# Review of a minibinder against a Halorhabdus HIT family protein

The target is a HIT family protein from an unclassified Halorhabdus: MPDCVFCAIIDGELPSHTVHETDDALGFLDANPLAKGHTLVVPKDHHERLDDLPSETATGFYGAVHEVVPAVEAALDAPATTVAVNNGESAGQEVPHVHAHVVPRFPDDDAGPIHALFDDRPHRSAAEQSDLATVIAAEI

The starting design is a helical minibinder of 68 residues: RSASEERVFNIMLQFYLMYGYEYFEKNPEEVYEIFAPLFKKNGMTPEDARAFFADFMEYMREEAAARQ

Predicted starting complex, target first:
Amino acid sequence: MPDCVFCAIIDGELPSHTVHETDDALGFLDANPLAKGHTLVVPKDHHERLDDLPSETATGFYGAVHEVVPAVEAALDAPATTVAVNNGESAGQEVPHVHAHVVPRFPDDDAGPIHALFDDRPHRSAAEQSDLATVIAAEI
Amino acid sequence: RSASEERVFNIMLQFYLMYGYEYFEKNPEEVYEIFAPLFKKNGMTPEDARAFFADFMEYMREEAAARQ
């Protein structure tokens, strides 16, 4: 068995405040939340990266996220949520098991949108964007 | 360390990396109670579990100091 805190939670070796469970996924409250109601959703199968998820597991995982979002919004009377996956160490992934954050958002919270994470923007032309789109599409 | 103890240490390290030194420093007994079932499942007596947890807290303290 992998040395994994989320696997330990899934297997019942560590306690959690579970909010949702499907065949493919588990949703539970974050132990040190960014906002009241901050929820984690994890696939039950241990995979480190999003791109490692088998197609059926990925569908089940994202389906569970889809179900948790409105439940969190309703429970917290939140008009919005931020949904994020940090995929890879360079994006800040600290636990090597896929997990999505579902964080309720409010008009006066001090948090920003995804574009506030970055200070600089690349310069680009339409031709450069077209070439890049072709290269990315070819890797699918 | 035994393979069992290495597993427990690595799981605690992941929890530390997620939440940081300040969370552990402010809530040491809460963190201990979160991990108590795992200590027991891996064959630790209460005395051994407390010693193991204390060693981990010292590791974290030293790691946090090195970041100055």

The site consists mostly of target loops. It combines acidic residues (D3, E13, D30), hydrophobic ones (V5, F6, L14, P15, V95) and the A31–N32 segment. The binder's first helix supplies most contacts, its second reaches target N32, and its third lies against target E13 to P15.

None of these binders has been made or assayed; all structures and outcomes are predictions. Each variant is built from and compared with the parent, the best design so far.

1. Given F15L, Y19R and Y23V, predicted binding drops. In the parent, binder F15 rests on target A31 and binder Y23 on target N32, and neither smaller replacement holds a steady contact. R19 stays against target A31 and N32 but lacks the tyrosine's hydrogen bond to D30, and binder K41 loses its salt bridge to target E13. Removing the aromatic rings probably leaves the loop poorly covered, though no single mutation can be blamed.

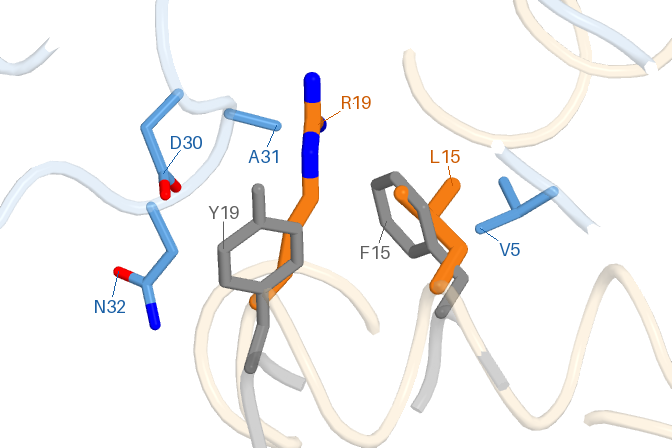
Y19R and F15L are shown with target V5, D30, A31 and N32, with old side chains in gray, new ones in orange and target residues in blue. Here and below, any dashes link polar atoms that lie close in one sampled model; the discussion ignores those that don't recur across predictions.

2. The N10Y, Y19L, K41G form is predicted to grip the target less tightly. Y10 still touches target D3 but no longer hydrogen-bonds to it, L19 cannot make the tyrosine's bonds to target D30 and the A31 backbone, and G41 has no side chain to pair with target E13. Lost polar contacts may contribute, as may glycine's tendency to loosen a helix.

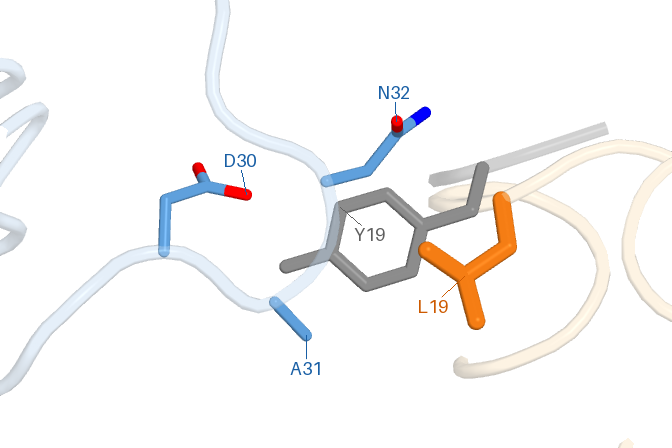
Y19L is shown with target D30, A31 and N32.

3. Upon L38Q, the complex is expected to form less readily. Leucine in the third helix lies against target E13 and L14, and glutamine trades that packing for a hydrogen bond to E13. Farther away, binder F15 gains target V5, but binder M18 leaves target V95 and binder Y19 loses its hydrogen bonds. A polar bond seems a poor substitute for leucine's fit.

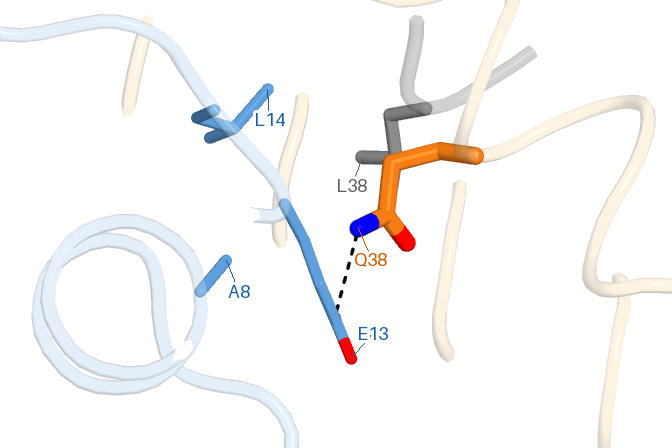
L38Q is shown with target A8, E13 and L14.

4. R7E on the binder sends predicted binding down. R7, in the first helix, rests on target D3 and forms a salt bridge with target E13. Glutamate gives up the bridge and puts a negative charge beside D3, so lost attraction and added repulsion are both plausible causes.

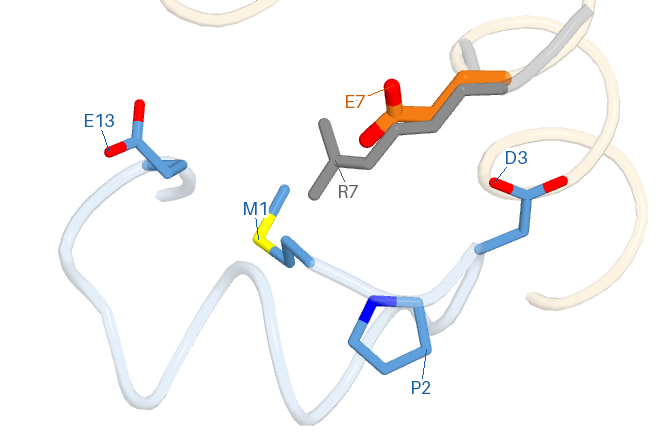
R7E is shown with target M1, P2, D3 and E13.

5. The binder with K41N is expected to bind about as avidly as the parent, which is retained. The shorter asparagine only grazes target E13, where lysine forms a salt bridge. Neighbouring binder N42 picks up a hydrogen bond to E13, so either that compensates or the bridge is worth little.

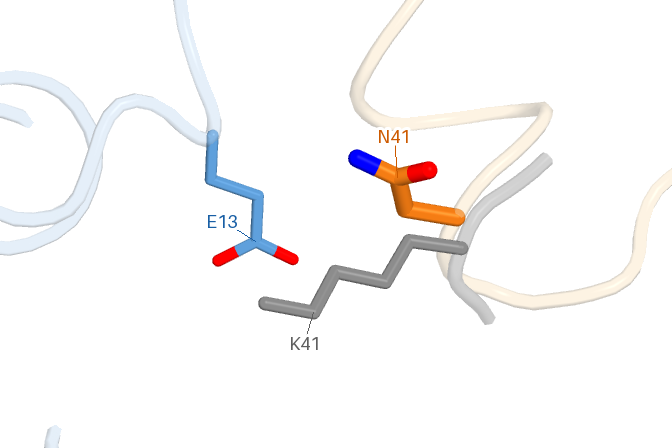
K41N is shown with target E13.

6. Computed affinity following K41H is essentially unchanged, and the mutation is not kept. Histidine stays against target E13 without a salt bridge, and no compensating bond appears. This suggests that the bridge from binder position 41 is dispensable.

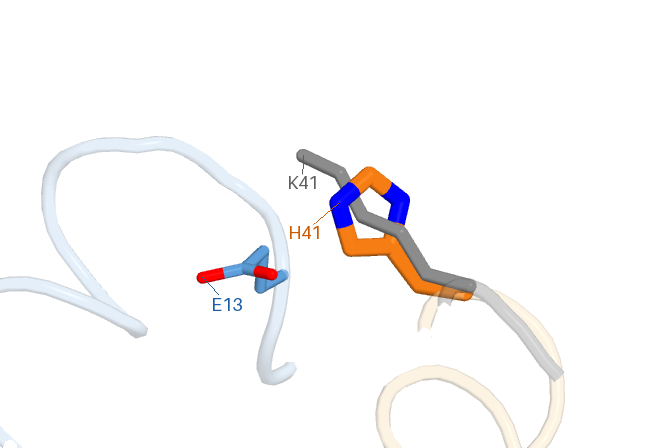
K41H is shown with target E13.

7. Given K26R, predicted binding stays about level. Neither lysine nor arginine at this second-helix position makes lasting contact with the target, and the charge is conserved. The starting design remains the parent.

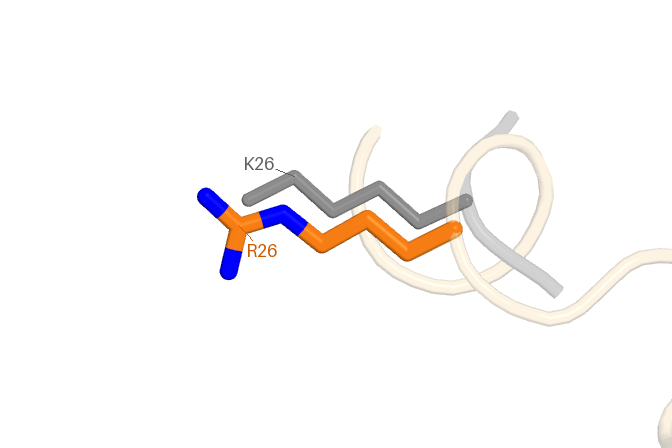
K26R is shown, with no target residue close enough to draw.

8. The R7N form grips the target less tightly in the model. Asparagine stays on target D3 and hydrogen-bonds to its backbone, but the salt bridge to target E13 is gone, as is binder Y19's bond to the target A31 backbone. Since a neutral replacement also does worse, repulsion is unlikely to be the whole explanation for R7E. Arginine's reach and charge appear useful in themselves.

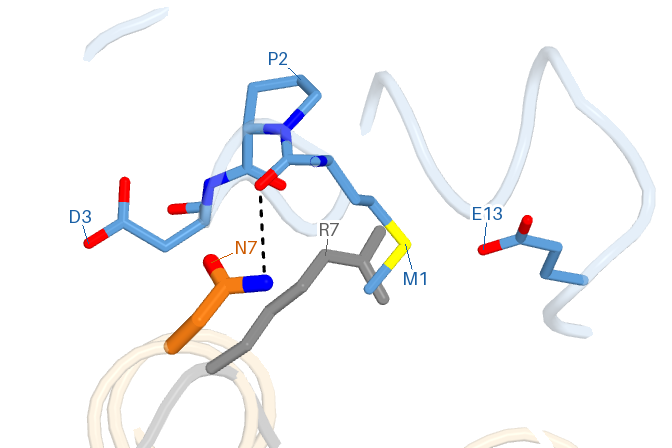
R7N is shown with target M1, P2, D3 and E13.

9. Upon L17K, Y23F and K41R, the complex is predicted to form more readily. K17 settles against target E94, which leucine hardly reaches, bringing a positive charge toward an acidic residue. F23 keeps the contact with target N32 without a hydroxyl. R41 stays on target E13 and exchanges the salt bridge for a hydrogen bond to the target G12 backbone. Their contributions cannot be separated, and all three pass into the new parent.

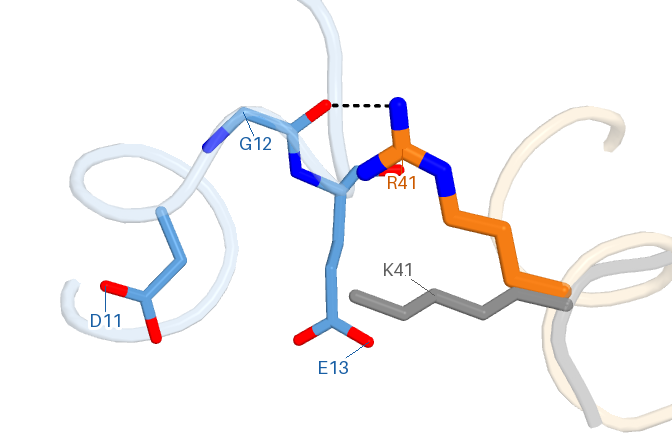
K41R is shown with target D11, G12 and E13.

10. I11A, F23Y and L38A together send predicted binding far down. In the parent, binder I11 fits against target D3, C4 and V5, F23 against target N32, and L38 against target E13 and L14. The variant cannot be placed reliably on the target, so its contacts are unknown. F23Y merely restores the starting residue, which makes the two alanines, with their loss of hydrophobic bulk, the likelier cause.

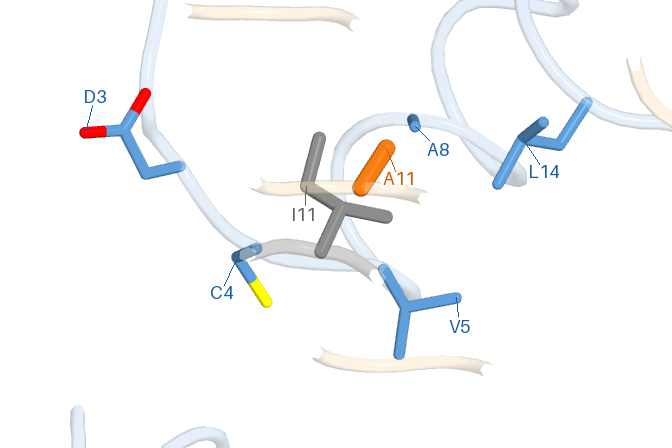
I11A is shown with target D3, C4, V5, A8 and L14.

11. The binder with A64Y is expected to bind more avidly than the parent. Position 64 lies in the fourth helix, and neither residue engages the target steadily, so the contacts do not explain the gain. This variant becomes the parent.

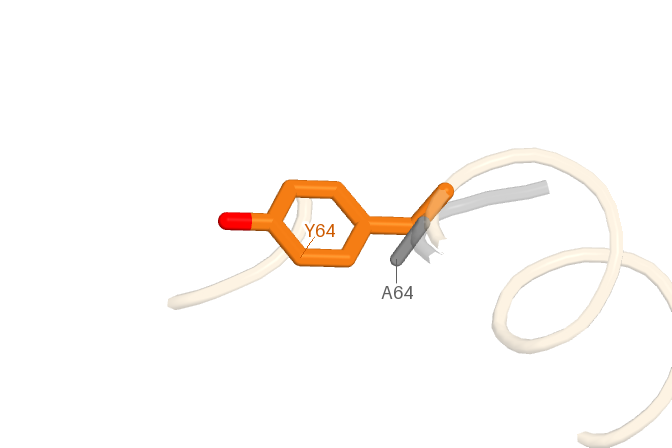
A64Y is shown, with no target residue near enough to appear.

12. Computed affinity following N10R, F35W and L38F turns out much lower. R10 replaces a hydrogen bond to target D3 with a salt bridge, and binder R7 also pairs with D3. W35 still meets target L14, and F38 still meets target E13 and L14. These contacts offer no clear reason for the loss. The larger rings may fit poorly around L14, and added salt bridges evidently do not guarantee a better design.

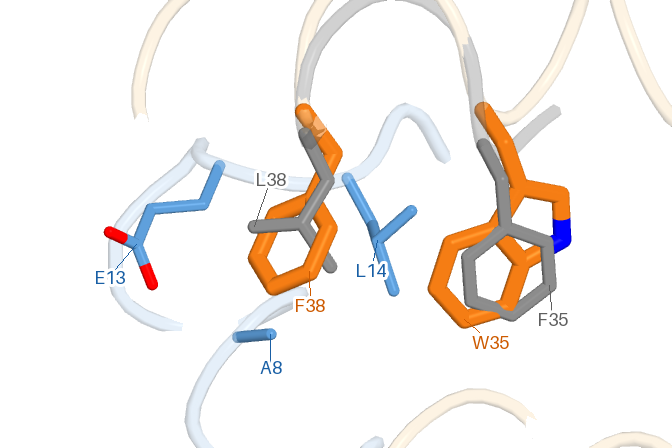
L38F and F35W are shown with target A8, E13 and L14.

13. Given L38V, predicted binding drops sharply. Valine touches target E13 and L14 as leucine does, but binder F15 loses target A31 and binder Y19 loses target D30. The shorter, beta-branched side chain may change how the whole binder sits. L38Q also disturbs distant contacts, suggesting that leucine's shape matters along with its hydrophobicity.

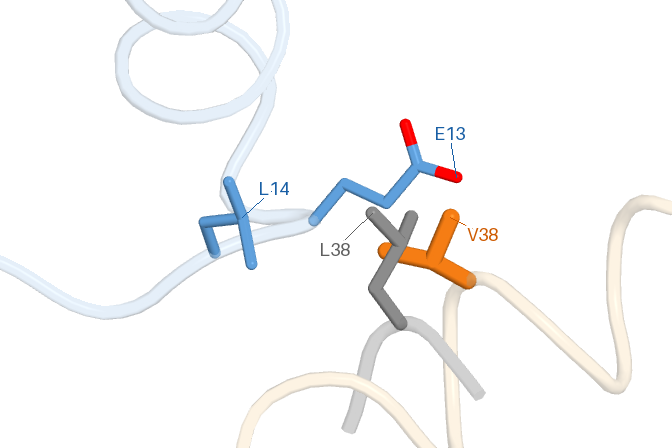
L38V is shown with target E13 and L14.

14. The I34Q form is predicted to grip the target far less tightly. In this comparison both residues only brush target L14 and P15, so direct contacts do not account for the loss. Isoleucine may support the third helix or help shield this hydrophobic patch from water.

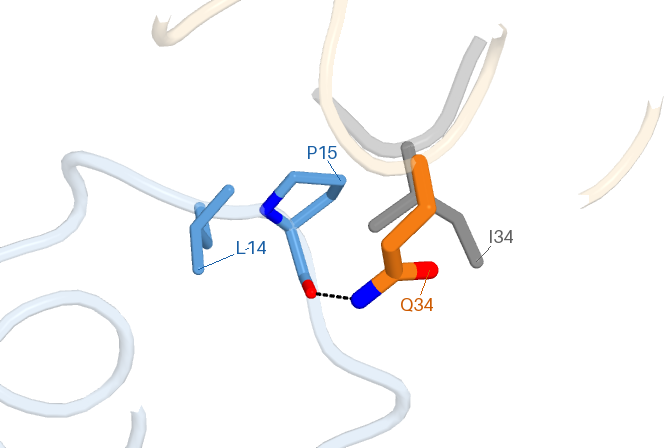
I34Q is shown with target L14 and P15.

15. Upon Y19N, the modelled complex forms more readily. Tyrosine's hydrogen bonds to target D30 and the A31 backbone disappear. N19 instead concentrates on target N32, bonding to it through its own backbone and also bonding to the N32 backbone, while binder F23 gains contact with target A31. The compact amide plausibly suits the loop's edge and leaves room for that ring. Y19N joins the parent.

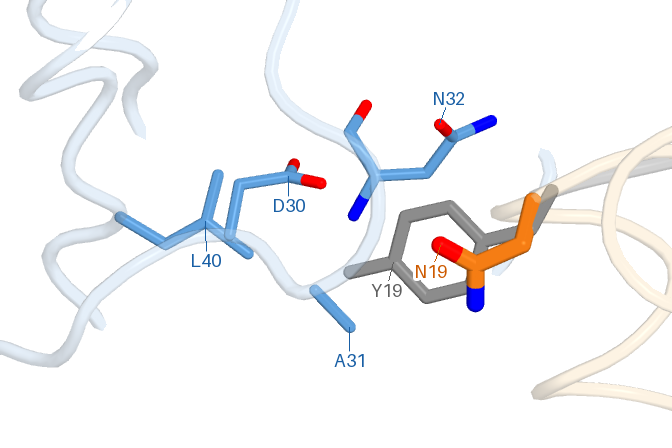
Y19N is shown with target D30, A31, N32 and L40.

16. K17A, I34D and P37V bring predicted binding down. A17 nearly loses the lysine's contact with target E94, D34 puts a charge against nonpolar target P15, and V37 meets target E13 more fully than proline does. New hydrogen bonds reach the target backbone at D11 and E13, but binder F15 and F23 lose target A31 and N32 respectively, and binder Q14 loses target V95. A cost from I34D would agree with I34Q, although it is not isolated here.

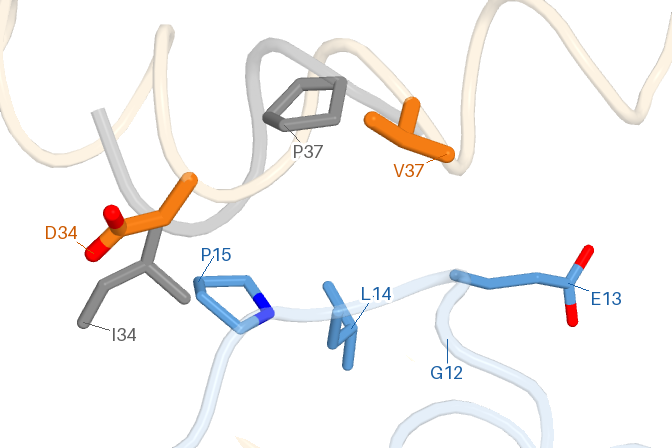
I34D and P37V are shown with target G12, E13, L14 and P15.

17. The binder with Q14D, F35D and R41K is expected to bind far less avidly than the parent. D14 still touches target V5 but loses glutamine's hydrogen bonds to the target backbone at D3 and V5. D35 scarcely reaches target L14, where phenylalanine rests, while K41 remains on target E13. Other contacts shift toward target V5, A8 and L14 and away from A31, E94 and V95. The aspartates are the likelier cause, since they remove bonds and packing while adding negative charge near an acidic site.

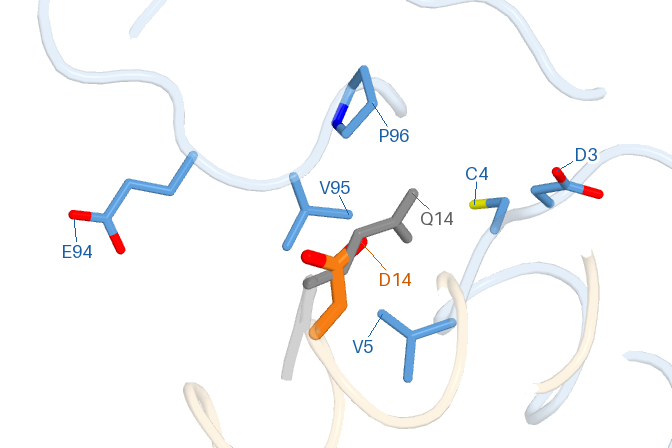
Q14D is shown with target D3, C4, V5, E94, V95 and P96.

The best design overall is variant 15, carrying L17K, Y19N, Y23F, K41R and A64Y. Its predicted binding is far better than that of the starting design, and its interface is modelled with confidence.

Its sequence is: RSASEERVFNIMLQFYKMNGYEFFEKNPEEVYEIFAPLFKRNGMTPEDARAFFADFMEYMREEYAARQ

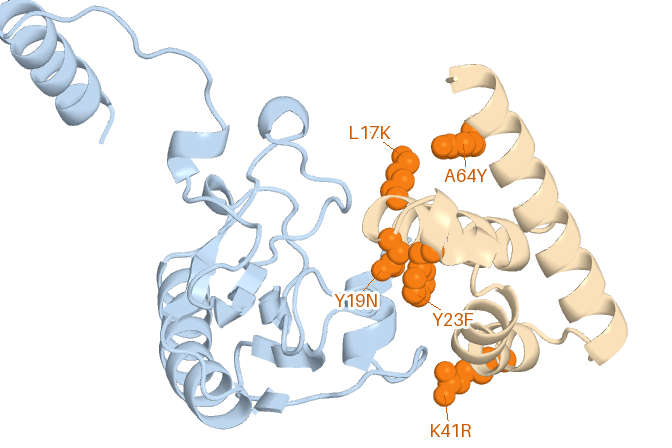
The final complex is shown with the target in pale blue, the binder in pale orange and the side chains that differ from the start as orange spheres.

Against this target, the predictions favor a closely fitted hydrophobic face on target E13 to P15, made of binder I34, F35 and L38. Single mutations support isoleucine at 34 and leucine at 38. The case for F35 rests on combined mutations, as does that for hydrophobic I11 and backbone-bonding Q14 against target D3 to V5. Binder M18 covers target F6 and V95 but is never varied.

Around that core, the predictions favor arginine at binder position 7 to pair with target E13, and asparagine at 19 to bond with target N32, flanked by aromatic F15 and F23. K17 and R41 suit their acidic surroundings, though their benefit appears only together with F23, and position 41 also tolerates asparagine or histidine. Y64 is favored for reasons the interface does not reveal. The changes to avoid are acidic side chains facing target D3, polar residues at binder 34 or 38, and shrinking or enlarging the side chains that meet target L14.